# Editing a minibinder against 3-demethylubiquinone-9 3-methyltransferase

The target was 3-demethylubiquinone-9 3-methyltransferase from Pseudomonadota.

Target sequence: MRLETYLFFNGNCEAALAFYRETIGAETLFLMRFKDSPEASDTPPDWQEKVMHATFRIGDREVLASDGMKGAQSKGYAGFSLSIAVDDTASGEKLYAALSDGGQSLIPWQSTFWTKGFGMLVDRFGVPWMVSVAHEDAANPA

Starting binder: MSKYKKVFKLLFKFFKKLKKIDAKEGEKEFEKLKDKIEKIGVKDNEEFKEFFKELSKNLKNLLKKGKIDKEELFMEERFAISRLYRFLR

Here is the predicted structure of the unmutated complex.
């Protein structure tokens, strides 16, 4: 059994992938456009270059993405967030600022009683994120 | 890796054909696809067997409804691609 996340964009999936590559260091593992897919003949000319399917990776997790069919209704994202844990406060603040640029801060980057750094945001593509400083595991406990 | 590239090409052609034919002809094409994939010799990979078993079940459900639903077909295409690319690495 495997759980996977599938993000649906409305024509800007490729721009989102580029944004995550620059901000998070995400790696695009696979991308197929509608023009290169079995959907080509049923896809309007202005949708041919859009993303039929993509897979990208953040750390050790793969995320699936696409633009969906032209005209498909996307209601956006509600009731969940993608959570990134980082190693230190400086990298977390930098990542939070980069992801929130052009988007909306929900909880500004701050310390809390459970972590040295935490924030919640919705990015410029409408994807909701949390960024936190992870608890550092002991490398060699005595 | 060339074995899974052959599977990917077969699936791609199959999905393209489904855009142009009815569900009855789709069932015939699906049986041909199963035979071709069997001959490639990928059945000893447990992950591929699980993938193909799940795909086959979904395709049977898609094709028994008389008319091929375009949204369901698109979902199955993305499902197949999202799983199959891992064997192409």
């Amino acid at each position: 059994m495997r759980l996977e996340t599938y993000l649906f964009f409305n024509g800007n999936c490729e721009a989102a992938l580029a944004f995550y590559r620059e901000t998070i260091g995400a790696e695009t593992l696979f991308l197929m456009r509608f023009k290169d897919s079995p959907e080509a003949s049923d896809t309007p000319p202005d949708w041919q270059e859009k993303v039929m399917h993509a897979t990208f990776r953040i750390g050790d997790r793969e995320v699936l993405a696409s633009d969906g069919m032209k005209g498909a209704q996307s209601k956006g994202y509600a009731g969940f967030s993608l959570s990134i844990a980082v190693d230190d406060t400086a990298s977390g603040e930098k990542l939070y600022a980069a992801l929130s640029d052009g988007g909306q801060s929900l909880i500004p980057w701050q310390s809390t009683f459970w972590t040295k750094g935490f924030g919640m945001l919705v990015d410029r593509f409408g994807v909701p994120w949390m960024v936190s400083v992870a608890h550092e595991d002991a490398a060699n406990p005595a | 890796m060339s074995k899974y590239k052959k599977v990917f090409k077969l699936l791609f052609k199959f999905f393209k054909k489904l855009k142009k034919i009815d569900a009855k002809e789709g069932e015939k094409e699906f049986e041909k696809l199963k035979d071709k994939i069997e001959k490639i010799g990928v059945k000893d990979n447990e992950e591929f067997k699980e993938f193909f078993k799940e795909l086959s079940k979904n395709l049977k459900n898609l094709l028994k409804k008389g008319k091929i639903d375009k949204e369901e077909l698109f979902m199955e295409e993305r499902f197949a691609i999202s799983r199959l690319y891992r064997f192409l690495r």

Every structure and every effect on binding described here was computed, not measured.

## Step 1: R78L

Arg78, on the binder's fourth helix, lay against the target's Met52 and hydrogen-bonded to its Ser66. Replacing it with leucine was expected to enhance affinity.

Leu78 gave up the hydrogen bond but kept Met52 and reached the target's Phe8. Elsewhere, the binder's Glu47 formed a salt bridge with the target's Arg2. An uncharged side chain probably suited these greasy strand residues better than arginine did. R78L became the running best.

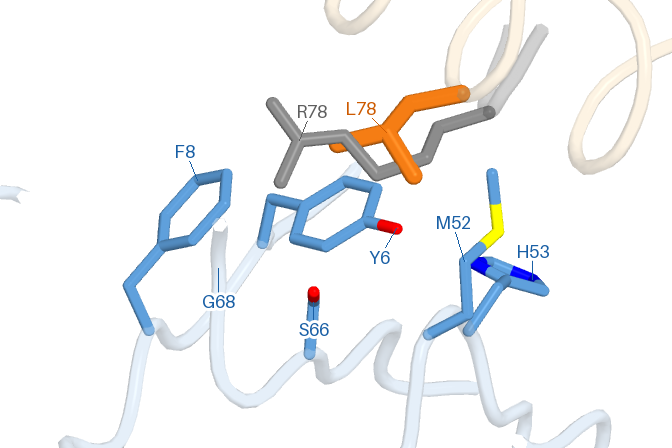
R78L, with the old side chain in gray, the new one in orange, and target residues including Phe8, Met52 and Ser66 in blue. Here and below, any dashes link polar atoms that lie close in one sampled model; the text follows the consensus of the predictions, so the two can differ.

## Step 2: F74N

On the same helix, Phe74 nestled among the target's Phe34, Glu39, Met52, Gly68 and Met69. An asparagine here was expected to hurt badly.

The binder could no longer be placed on the target with confidence, so no new contacts could be read. A small polar amide was probably a poor substitute for a ring in this largely nonpolar site.

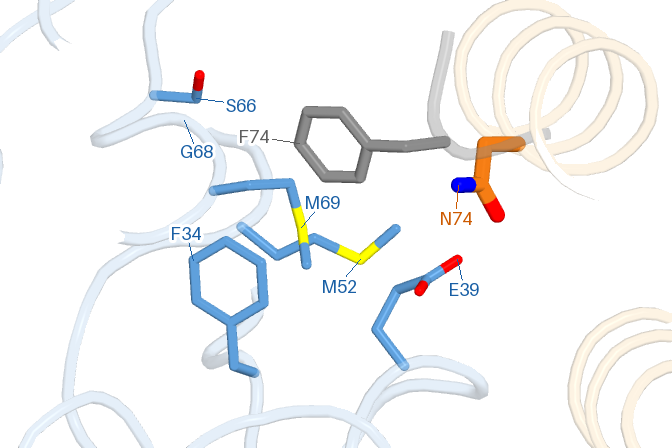
F74N, shown with the target's Phe34, Met52 and Met69.

## Step 3: F74G

This edit removed the side chain of the binder's Phe74, which had linked the target's Met52 to the nearby loops. The glycine variant was expected to be a much weaker binder.

Again, no reliable bound structure emerged. Glycine can destabilize a helix, but the similar result with asparagine pointed to the missing ring as the shared problem. Phe74 stayed.

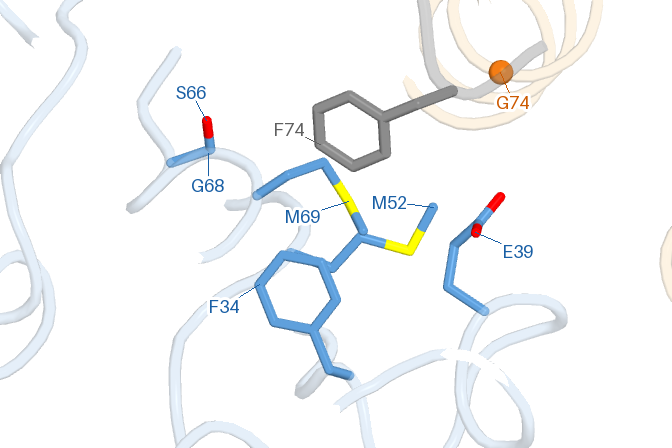
F74G amid the target's Phe34, Met52, Gly68 and Met69.

## Step 4: E77L

The binder's Glu77 rested against the target's Pro38 and Glu39, putting two negative charges close together. Changing it to leucine was expected to reduce affinity.

Leu77 touched the same residues without the repulsion, and the binder's Lys19 even gained a salt bridge to the target's Asp42. These contacts did not explain the loss, and the glutamate was kept.

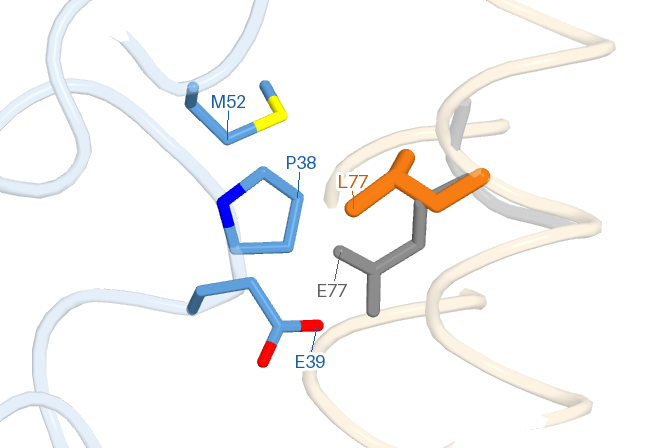
E77L beside the target's Pro38 and Glu39.

## Step 5: L78T

Leu78 of the running best touched the target's Phe8 and Met52. With threonine in its place, predicted affinity was about the same.

Thr78 held on to Met52 and traded Phe8 for Tyr6 and His53, while the binder's Met75 picked up Phe8. The binder's Ile81 lost touch with His53. Gains and losses may have balanced, and leucine remained.

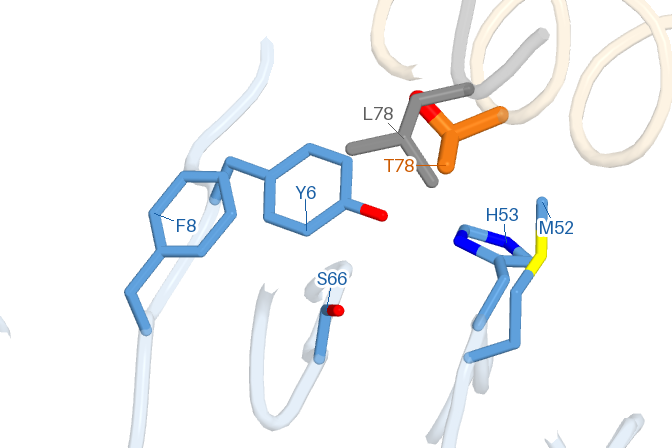
L78T with the target's Tyr6, Phe8, Met52 and His53.

## Step 6: E47R

Glu47, on the binder's third helix, formed a salt bridge with the target's Arg2. Reversing its charge was expected to make little difference.

Arg47 found no lasting partner, and the binder's Tyr85 lost its contacts with the target's Leu29. The salt bridge apparently contributed little, as is common for exposed ion pairs that compete with water. The edit was not kept.

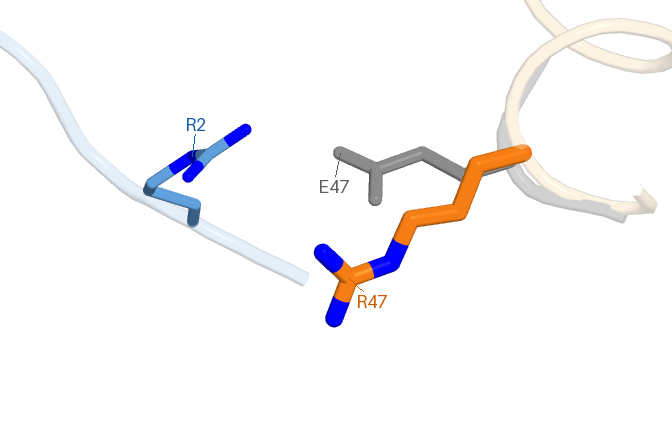
E47R and the target's Arg2.

## Step 7: K19N

Lys19, on the binder's first helix, lay along the target's Glu39 and made a salt bridge with it. Asparagine was expected neither to help nor to hurt.

Asn19 hydrogen-bonded to Glu39, suggesting that a neutral donor could stand in for the positive charge. The running best retained its lysine.

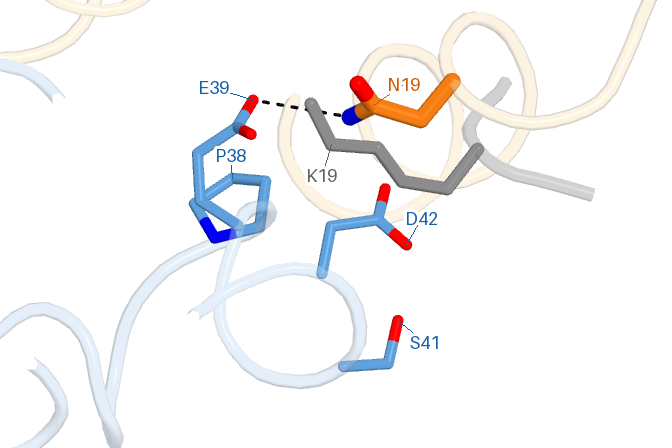
K19N near the target's Glu39 and Asp42.

## Step 8: Y85S

Near the end of the binder's fourth helix, Tyr85 leaned on the target's Leu29 and Phe30 and hydrogen-bonded to the Leu29 backbone. The serine variant was expected to be a stronger binder.

Ser85 touched only Phe30, but other contacts appeared. The binder's Leu78 reached the target's Tyr6, Ser82 met His53, and Arg89 settled against Leu29. Removing the bulky ring may have let the helix sit better on the target's strands. Y85S joined R78L in the running best.

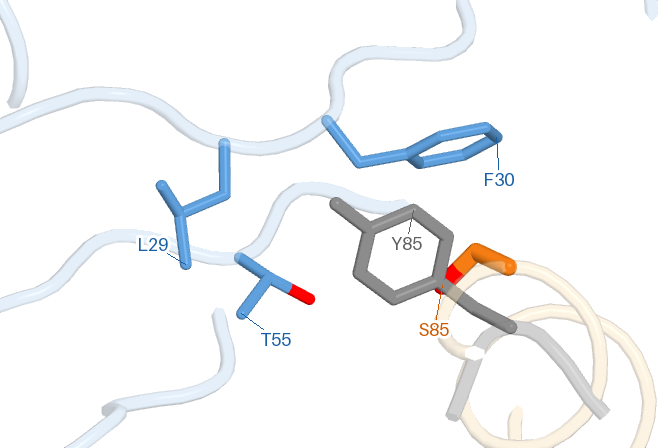
Y85S with the target's Leu29, Phe30 and Thr55.

## Step 9: R83E

The binder's Arg83 sat near another positive charge, the target's Arg2. Switching it to glutamate left predicted affinity essentially unchanged.

Glu83 made a salt bridge with Arg2 but also came close to the target's Glu4, and the binder's Arg86 lost its bridge to the target's Glu62. On this patch of mixed charge, the edit seemed to exchange one conflict for another. It was set aside.

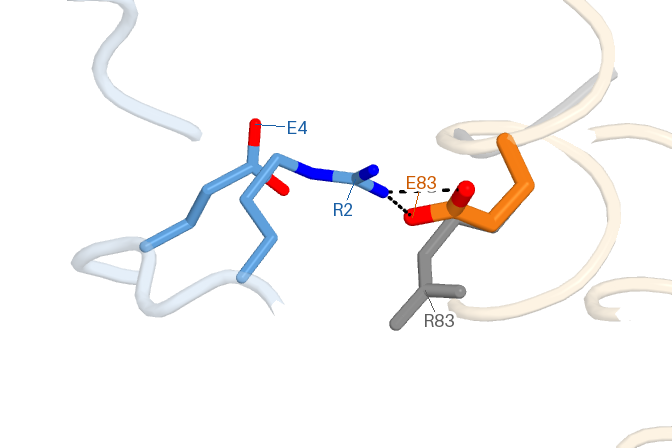
R83E facing the target's Arg2 and Glu4.

## Step 10: F8L

The binder's own Phe8, on its first helix, rested on the target's Met32. No appreciable change in affinity was expected from a leucine here.

Leu8 only grazed Met32, while the binder's Glu77 gained a contact with the target's Met52. The ring's contact with Met32 appeared dispensable, but with nothing gained overall, Phe8 stayed.

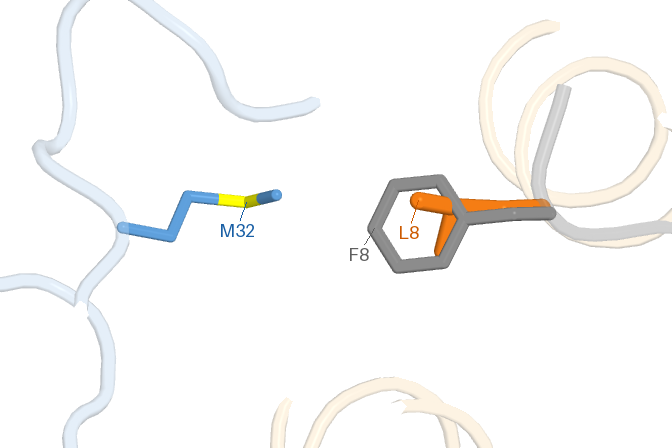
F8L next to the target's Met32.

## Step 11: F79Y

Phe79, on the binder's fourth helix, had no persistent contact with the target. The tyrosine variant was expected to bind about as well as the running best.

Tyr79 made no persistent contact either, so its added hydroxyl presumably had little to act on. The edit was not carried forward.

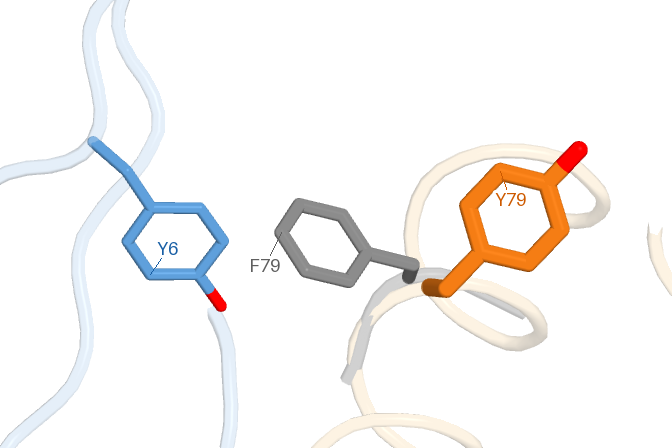
F79Y, shown with the target's Tyr6.

## Step 12: I81M

The binder's Ile81 fitted against the target's Phe30, Met32, Met52 and His53. Methionine was expected to hurt.

Met81 kept Met32 and His53 but lost Phe30 and Met52, and the binder's Glu77 slipped off the target's Pro38. Although also hydrophobic, the flexible, unbranched chain probably filled this space less well. Isoleucine was retained.

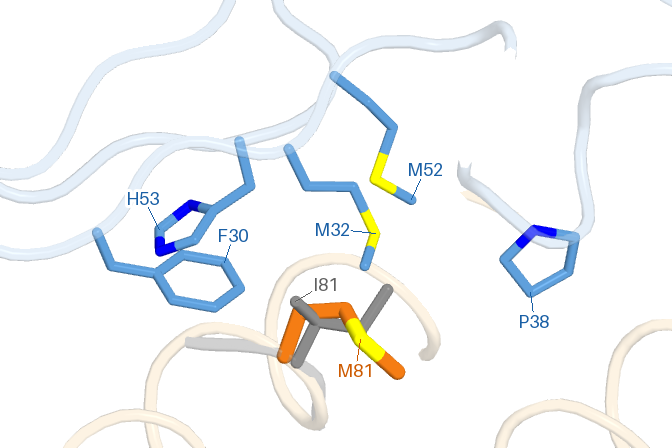
I81M among the target's Phe30, Met32, Met52 and His53.

## Step 13: L78V

By now, the binder's Leu78 touched the target's Tyr6, Phe8 and Met52. Shortening it to valine was expected to reduce affinity, and leucine stayed.

Val78 exchanged Phe8 for His53, and the binder's Ile81 lost its own contact with His53. Shorter reach could not be the whole reason, because the similarly shaped threonine had made much the same contacts with no predicted penalty. That comparison came before Y85S, however, and the contacts did not settle why the two differed.

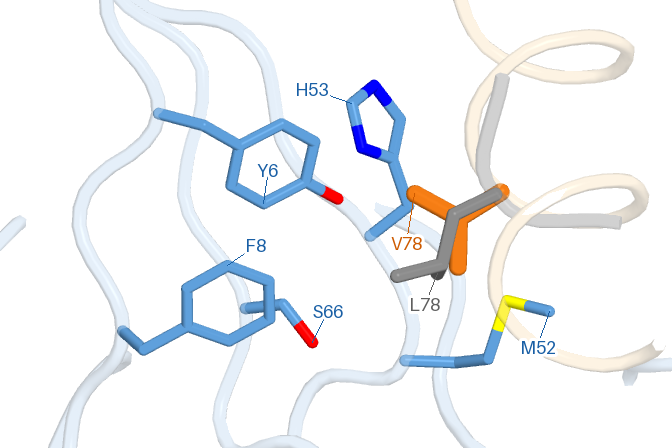
L78V with the target's Tyr6, Phe8, Met52 and His53.

## Step 14: E47D

This edit shortened the binder's Glu47, the salt-bridge partner of the target's Arg2, while preserving its charge. It was expected to have little effect on binding.

Asp47 made no stable contact with the target. As with arginine at this position, losing the bridge seemed to cost little. The running best was unchanged.

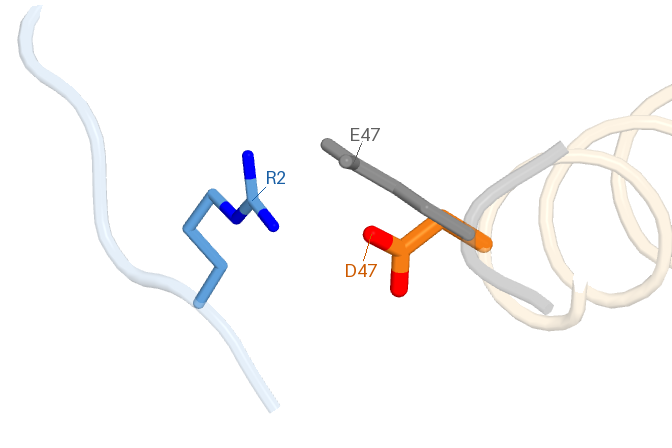
E47D and the target's Arg2.

## Step 15: S82Y

The binder's Ser82 sat against the target's His53. A design with tyrosine there was expected to be a weaker binder.

Tyr82 touched the target's Glu4, His53 and Leu64 and hydrogen-bonded to Glu4. The extra contacts did not account for the result, although fitting a large ring into a serine's space may have strained the interface. The edit was dropped.

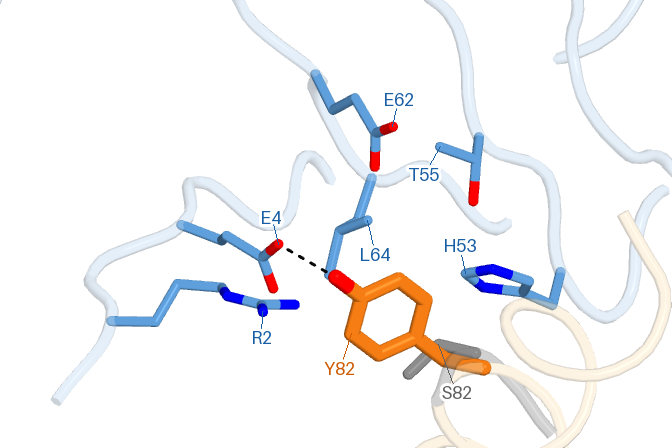
S82Y with the target's Glu4, His53 and Leu64.

## Step 16: S82G

Here the binder's Ser82, still in contact with the target's His53, became glycine. This was expected to hurt.

Gly82 scarcely reached His53. The binder's Ile81 also lost that residue, and Glu77 lost the target's Pro38, though Phe79 gained Tyr6. Taken with the tyrosine result, this suggested that the site suited a small side chain better than a large one or none. Serine remained.

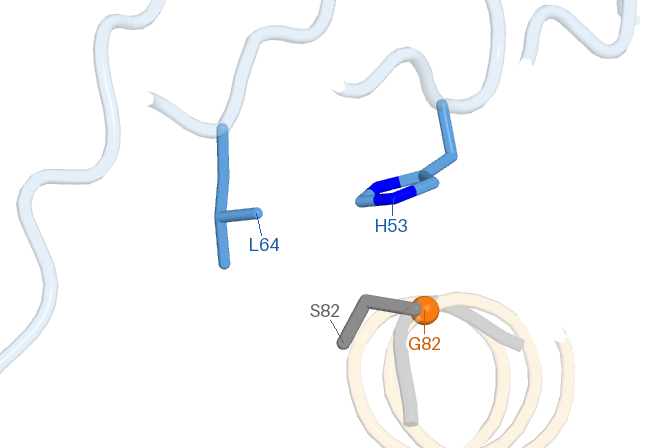
S82G near the target's His53 and Leu64.

## Step 17: I81Q

Glutamine replaced the binder's Ile81, which had been nestled against the target's Phe30, Met32, Met52 and His53. The edit was expected to reduce affinity sharply.

Like methionine, Gln81 kept only Met32 and His53, and the binder's Ser82 also lost its contact with His53. The larger penalty probably came from adding a polar amide to a mostly greasy patch on top of the poorer fit. Ile81 stayed.

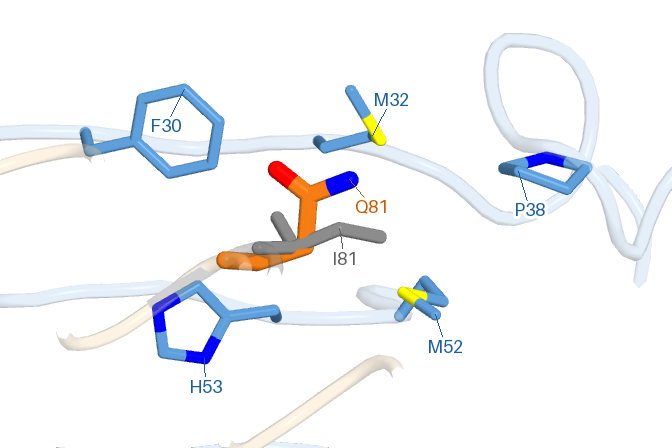
I81Q among the target's Phe30, Met32, Met52 and His53.

## Step 18: K19E

In the running best, Lys19 touched the target's Pro38 and formed a salt bridge with its Glu39. The glutamate variant was expected to be a weaker binder.

Glu19 placed a negative charge near the target's Glu39 and Asp42. Since neutral asparagine had been tolerated, repulsion from this acidic loop was a likelier cause than the lost salt bridge alone. The edit was discarded.

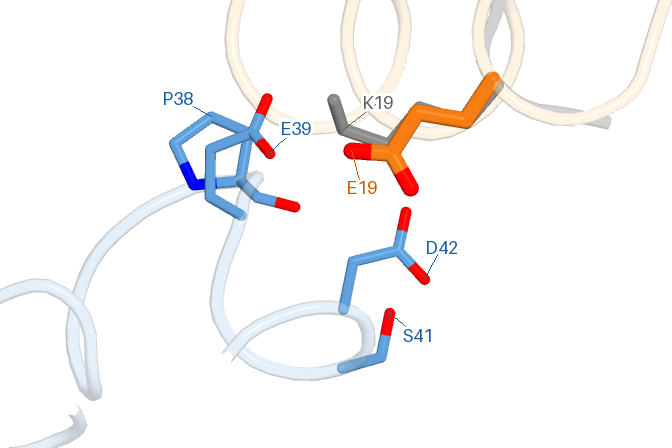
K19E beside the target's Glu39 and Asp42.

## Step 19: K19H

The binder's Lys19, lying against the target's Pro38 and paired with its Glu39, was changed to histidine. This was expected to help.

His19 lay against the target's Glu39 and Asp42, with hydrogen bonds to both and to the Pro38 backbone. The binder's Lys70 also gained a salt bridge to Asp42. The compact polar ring appeared to engage more of the loop than lysine or asparagine had, without glutamate's repulsion. K19H was carried forward.

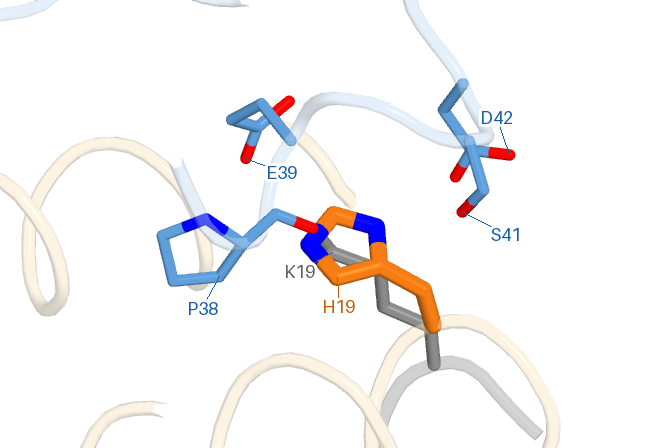
K19H with the target's Pro38, Glu39 and Asp42.

## The final design: K19H/R78L/Y85S

The best design overall combined K19H/R78L/Y85S. It was expected to be a much stronger binder than the starting design, and its interface was modelled with confidence.

Final binder: MSKYKKVFKLLFKFFKKLHKIDAKEGEKEFEKLKDKIEKIGVKDNEEFKEFFKELSKNLKNLLKKGKIDKEELFMEELFAISRLSRFLR

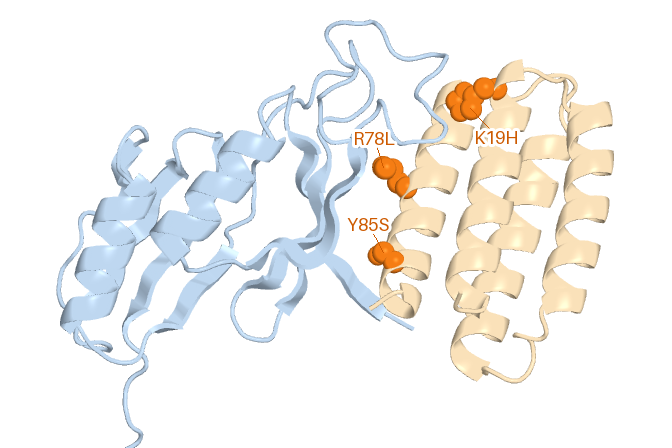
The whole final complex, with the target in pale blue, the binder in pale orange, and the side chains changed by K19H/R78L/Y85S as orange spheres.

## What this target wants from a binder

The predictions favored a hydrophobic core on the binder's fourth helix, centred on the target's Met52. Phenylalanine at 74 and isoleucine at 81 mattered most: asparagine or glycine at 74 and glutamine at 81 carried large predicted penalties, and even methionine at 81 fell short. Position 78 did well with leucine and tolerated threonine, while arginine and valine were less favorable.

Further along that helix, the predictions favored small side chains, with serine over tyrosine at both 82 and 85, though glycine at 82 went too far. Against the target's acidic Glu39 and Asp42, they favored a hydrogen-bond donor at binder position 19, histidine above the others tried, and disfavored glutamate. Even so, the binder's Glu77 was better left in place than changed to leucine.

The edits tried at binder positions 8, 47, 79 and 83 made little predicted difference. Gaining or losing a salt bridge to the target's Arg2 counted for much less in these models than a well-fitted hydrophobic core and a good polar match to the acidic loop.